The target is YjdI, an uncharacterized protein from Escherichia coli O157:H7.

Target sequence: MDQALLDGGYRCYTGEKIDVYFNTAICQHSGNCVRGNGKLFNLKRKPWIMPDEVDVATVVKVIDTCPSGALKYRHK

The binder is a 94-residue minibinder, starting from: DPNEANLSPAGRRRLRRLRRQFRRKRRIIYRLIRRLRRLVRRKPLSRRRRRRITRLLNDFNRLVGSFDEDVDEDTVDQLNGIISVLYATLREIA

The predicted pose of the binder on its target:
Amino acid sequence: MDQALLDGGYRCYTGEKIDVYFNTAICQHSGNCVRGNGKLFNLKRKPWIMPDEVDVATVVKVIDTCPSGALKYRHK
Amino acid sequence: DPNEANLSPAGRRRLRRLRRQFRRKRRIIYRLIRRLRRLVRRKPLSRRRRRRITRLLNDFNRLVGSFDEDVDEDTVDQLNGIISVLYATLREIA
């Protein structure tokens, strides 16, 4: 767990090999990054972000294409 | 509310705050869905895009209507994600 991200208002979605952090205050309503991969992001389930549903490289690639900073990741 | 009765005073305040956020965001979502449904009828969209957006709006409406008010922070983040997708859809077809 990255305490600096938690202190910055990110909520952590924990995976076995990688954690994903999301911050709604930074989210600029682009929608594009959260629509990018239906196995990683699925607004019809809880938790809606599940890092273990895709390989680590896919998590990195999808989040790196999101420029707003609302999504971060940390390798374990 | 049995779930509220089992909480400390701090836990009850948290739950009431989350419920207020939930109700506010649900109203925003329903307003956006209504606006998008009107736009989908008016705009010259392809049949495929019209069908895809209509399905998205119906799915979100059903999902949001299925939540009870036993909410947590993940629920609020989920609603924020829905709002983000709805705004992005609005910008796409406006």

The site on YjdI includes a strand surface (R11, Y13, F22), a loop carrying H29, nearby helical residues (T24, V34, R35), and a positively charged loop from L43 to W48. The starting binder meets it mainly with helix 4, supported by helix 3. All structures and binding outcomes here are computed, not measured. Each round mutates the parent, meaning the best design so far.

Q: What comes of N to Y at position 80 and I to H at position 83, both in helix 4?

A: Computed binding goes up, and this becomes the parent. Asparagine 80 touches only target T24, whereas tyrosine spans F22, T24 and H29. H83 rests against target H29, which isoleucine only grazes. The rings plausibly cover this patch more fully, though their contributions cannot be separated.

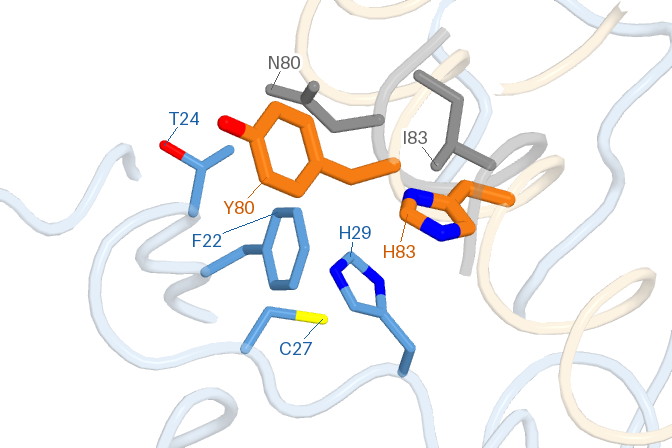
N to Y at position 80 and I to H at position 83, with old side chains gray, new ones orange, and target F22, T24, C27 and H29 blue. These views use one predicted model apiece and draw its polar contacts as dashes; a bond that most other predictions lack is treated as absent in the text.

Q: How about D to Q at position 74, Y to F at position 80 and V to A at position 85, all in helix 4?

A: The design ranks far lower and is dropped. It has no reliable modelled placement, so only the parent's contacts offer clues. There, D74 hydrogen-bonds to target Y13 and lies against K46 and P47, while binder V85 touches target V34. Losing the charge, the tyrosine hydroxyl or the valine's bulk could each matter.

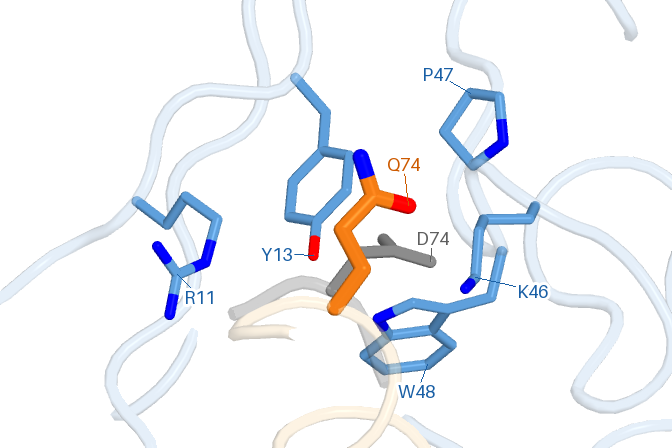
D to Q at position 74, near target R11, Y13, K46 and P47.

Q: What does Y to S at position 80 do alone?

A: Computed binding goes down, so tyrosine stays. Serine touches target F22 and hydrogen-bonds to T24, but does not reach H29. Binder S84 and R91 also lose their hydrogen bonds to that histidine, suggesting that the large ring supports the contacts around it.

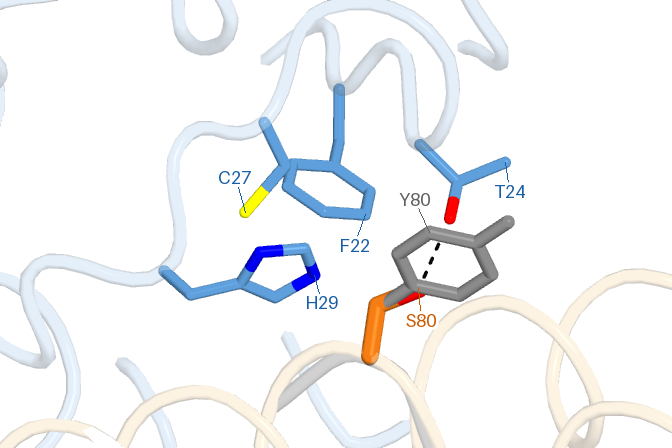
Y to S at position 80, beside target F22, T24 and H29.

Q: What if K to E at position 25, in helix 2, joins D to Q at position 74 and Y to M at position 87, in helix 4?

A: This probably ranks lower, and the parent stands. Position 25 loses its faint contact with target H29, while methionine 87 lies against that histidine as tyrosine does. Q74 stays against target Y13, K46 and P47, but lacks the hydrogen bond to Y13. A neutral amide may suit this positive neighborhood less than an acid.

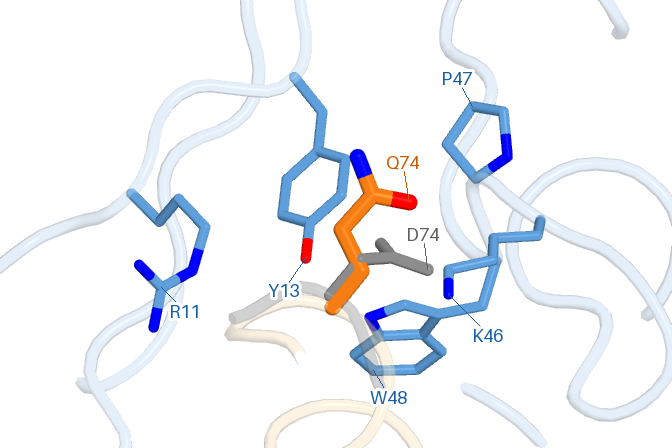
D to Q at position 74, with target Y13, K46, P47 and W48.

Q: How does D to W at position 77, in helix 4, fare?

A: Computed binding goes down sharply, with no dependable placement, and the mutation is discarded. In the parent, D77 forms a salt bridge with target R11, hydrogen-bonds to Y13 and nestles against F22 and W48. Tryptophan removes the charge and is probably too bulky for that space.

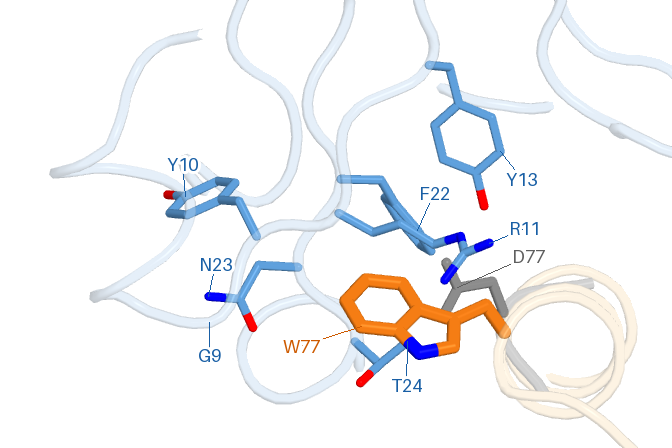
D to W at position 77, among target R11, Y13, F22 and T24.

Q: What follows from R to E at position 52, in helix 3, with V to A at position 85 and Y to R at position 87?

A: The design ranks higher, and all three mutations carry forward. Position 52 has no stable target contact before or after. A85 only brushes target V34 and L43, so valine's firmer contact with V34 appears dispensable. R87 keeps the contact with target H29, and binder R91 now leans on target S30. These small shifts do not clearly explain the gain.

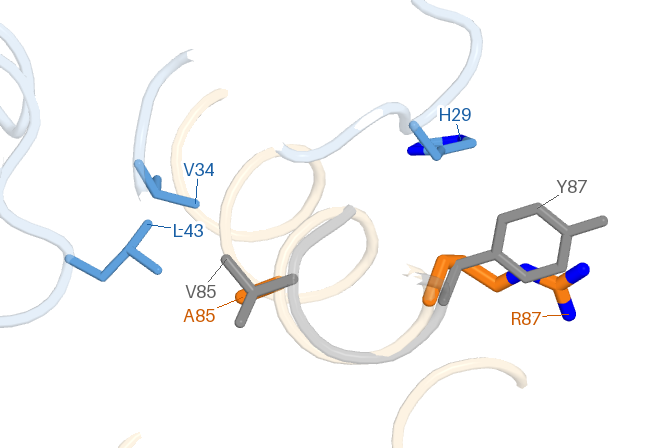
V to A at position 85 and Y to R at position 87, with target H29, V34 and L43.

Q: What about L to A at position 57 in helix 3, D to E at position 77, and A to Q at position 94 at the chain's end?

A: Computed binding goes up, giving a new parent. Positions 57 and 94 make no lasting target contact in either form. The longer acid at 77 keeps the hydrogen bond to target Y13, adds one to W48 and reaches T24, though the R11 salt bridge is absent. Elsewhere, binder E52 pairs with target R35, and binder F60 loses contact with target L43. Glutamate 77 may contribute, but it is not tested alone.

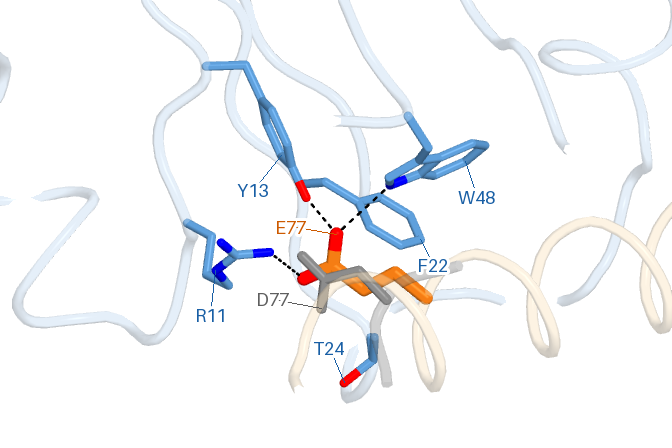
D to E at position 77, with target R11, Y13, F22, T24 and W48.

Q: Where does F to L at position 60, in helix 3, leave the design?

A: It ranks higher, and leucine is kept. Phenylalanine has no persistent target contact in the parent, and leucine only skims target L43, so the benefit may be indirect. Binder L63 gains contact with target K44, and binder E77 with target R11 and W48, while the salt bridge from binder E52 disappears. Perhaps the smaller side chain lets the helices settle differently.

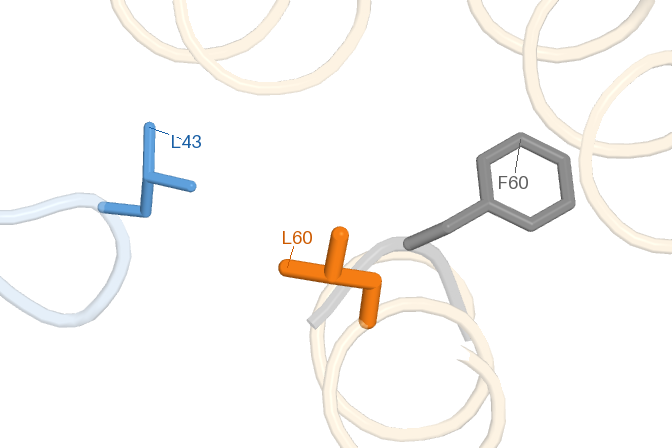
F to L at position 60, next to target L43.

Q: What happens with D to E at position 59, in helix 3, and S to A at position 84, in helix 4?

A: Computed binding goes far down, and neither is kept. E59 retains the salt bridge to target K44 but no longer rests against it. Alanine 84 still touches target H29, yet has no hydroxyl to hydrogen-bond with it, and binder Y80 and R87 lose their H29 contacts. Disruption around that histidine is a plausible cause, although position 59 may share the blame.

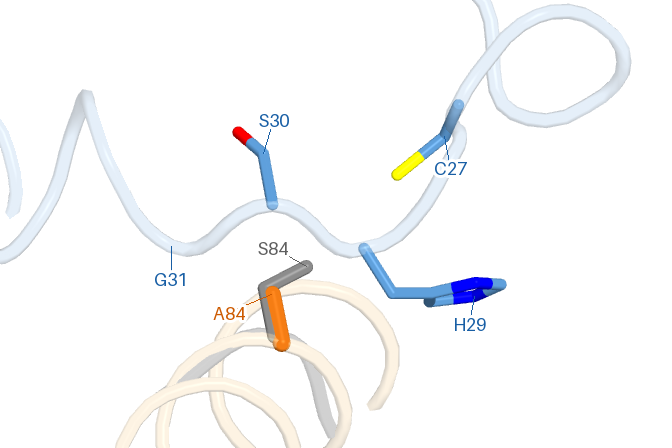
S to A at position 84, near target C27, H29, S30 and G31.

Q: And K to R at position 43, in a binder loop?

A: The ranking is essentially unchanged, and the parent remains. Neither side chain holds a contact with the target, and the swap preserves the positive charge.

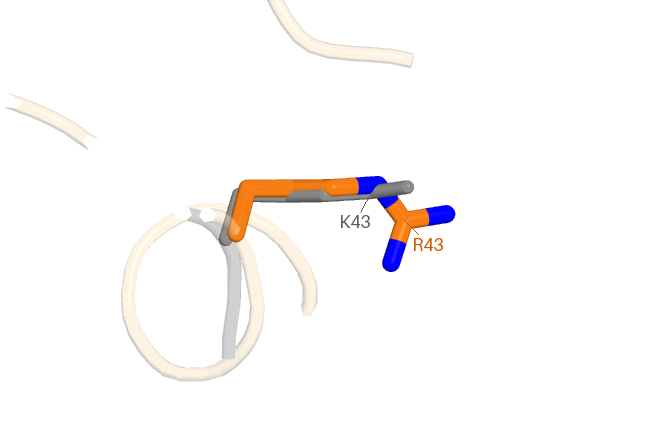
K to R at binder position 43, with no target residue close enough to draw.

Q: What is the effect of R to K at position 26, in helix 2, with D to Q at position 74 and E to D at position 77?

A: The combination ranks lower and is set aside. Position 26 has no regular target contact either way, and D77 preserves the links to target R11 and Y13. Position 74, however, trades a salt bridge with target R11 and contact with K46 for simple contact with Y13. That lost charge is the likeliest explanation.

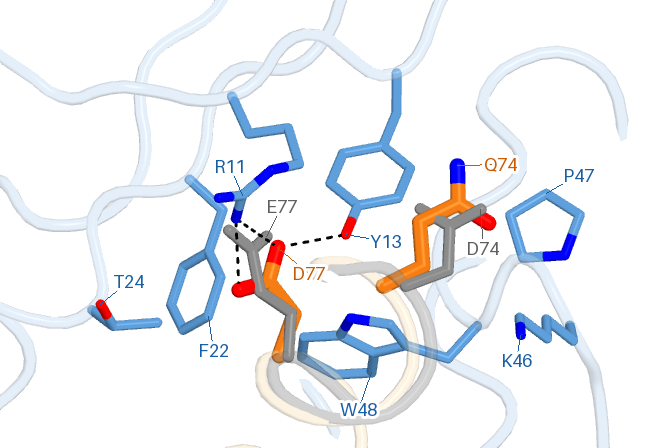
E to D at position 77 and D to Q at position 74, with target R11, Y13, K46 and W48.

Q: What if E to D at position 77 comes instead with T to I at position 75, also in helix 4?

A: Computed binding holds about level, so the parent is retained. Isoleucine replaces threonine's hydrogen bond to target K46 with nonpolar contact. D77 again engages target R11 and Y13, suggesting that either acid can serve here.

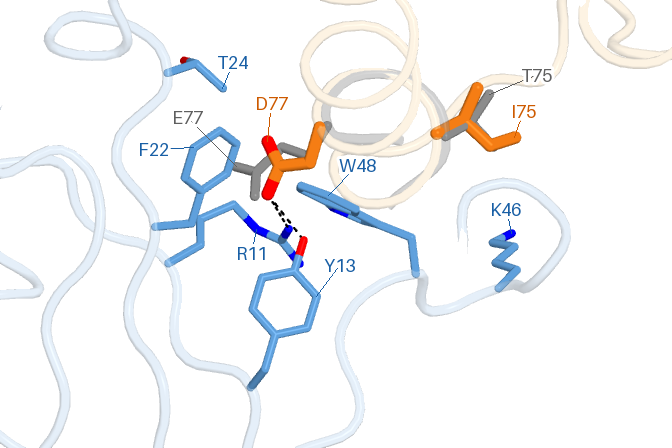
E to D at position 77 and T to I at position 75, with target R11, Y13, F22 and K46.

Q: How do L to Y at position 63, in helix 3, T to D at position 75 and H to F at position 83 fare together?

A: They rank far lower and are rejected, with no trustworthy placement on the target. In the parent, L63 lies against target K44, while binder T75 and H83 hydrogen-bond to target K46 and H29 respectively. Crowding at 63, another acid beside binder D72 and D74, or the loss of a polar ring at 83 could each be responsible.

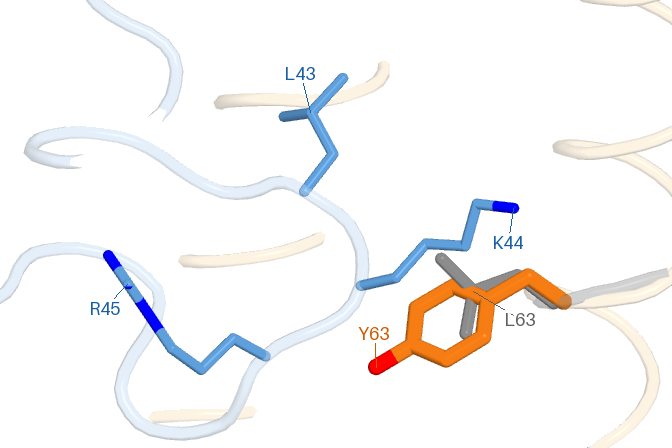
L to Y at position 63, beside target L43, K44 and R45.

Q: What does Y to Q at position 80 bring?

A: Computed binding goes down steeply, and tyrosine remains. Glutamine touches target F22, T24 and C27 and hydrogen-bonds to H29, while binder K25 loses its own hydrogen bond to that histidine. The contacts alone do not explain so large a drop, but a flexible amide may be a poor substitute for a broad, rigid ring.

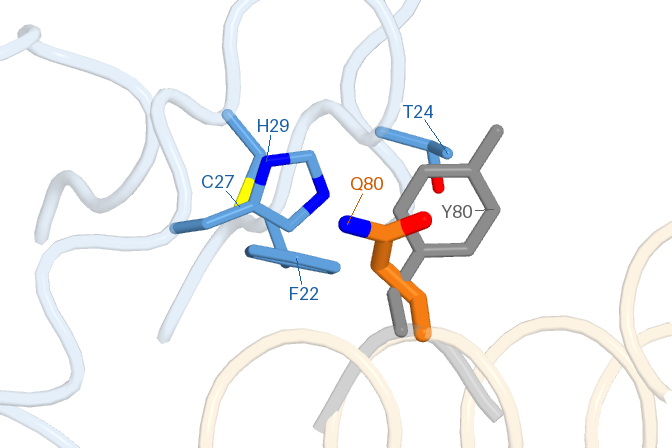
Y to Q at position 80, with target F22, T24, C27 and H29.

The best design overall is the parent that emerges from F to L at position 60, and it ranks far higher than the start. It carries E52, A57, L60, E77, Y80, H83, A85, R87 and Q94.

Its sequence: DPNEANLSPAGRRRLRRLRRQFRRKRRIIYRLIRRLRRLVRRKPLSRRRRREITRLANDLNRLVGSFDEDVDEDTVEQLYGIHSALRATLREIQ

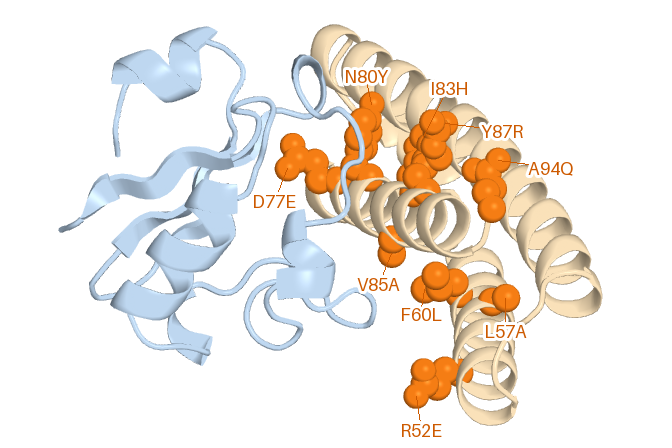
The whole final complex, with the target pale blue, the binder pale orange, and side chains that differ from the start as orange spheres.

The predictions favor a binder whose helix 4 carries most of the interface. Its early part needs acids: aspartate at 74 facing target R11 and K46, and glutamate or aspartate at 77 facing target R11 and Y13. Further along, the favored design surrounds target H29 with tyrosine at 80 and hydrogen-bonding side chains at 83, 84 and 91, while position 87 appears more tolerant. Binder D59 and D72 pair with target K44 and K46, binder Q78 hydrogen-bonds to that loop's backbone, and binder L63 and I82 add nonpolar contact. Nearby, leucine is preferred to phenylalanine at 60.

The predictions argue most directly against tryptophan at 77 and serine or glutamine at 80. Neutralizing 74 or removing the hydrogen-bonding groups at 83 and 84 also looks unfavorable, though that evidence comes only from combined mutations.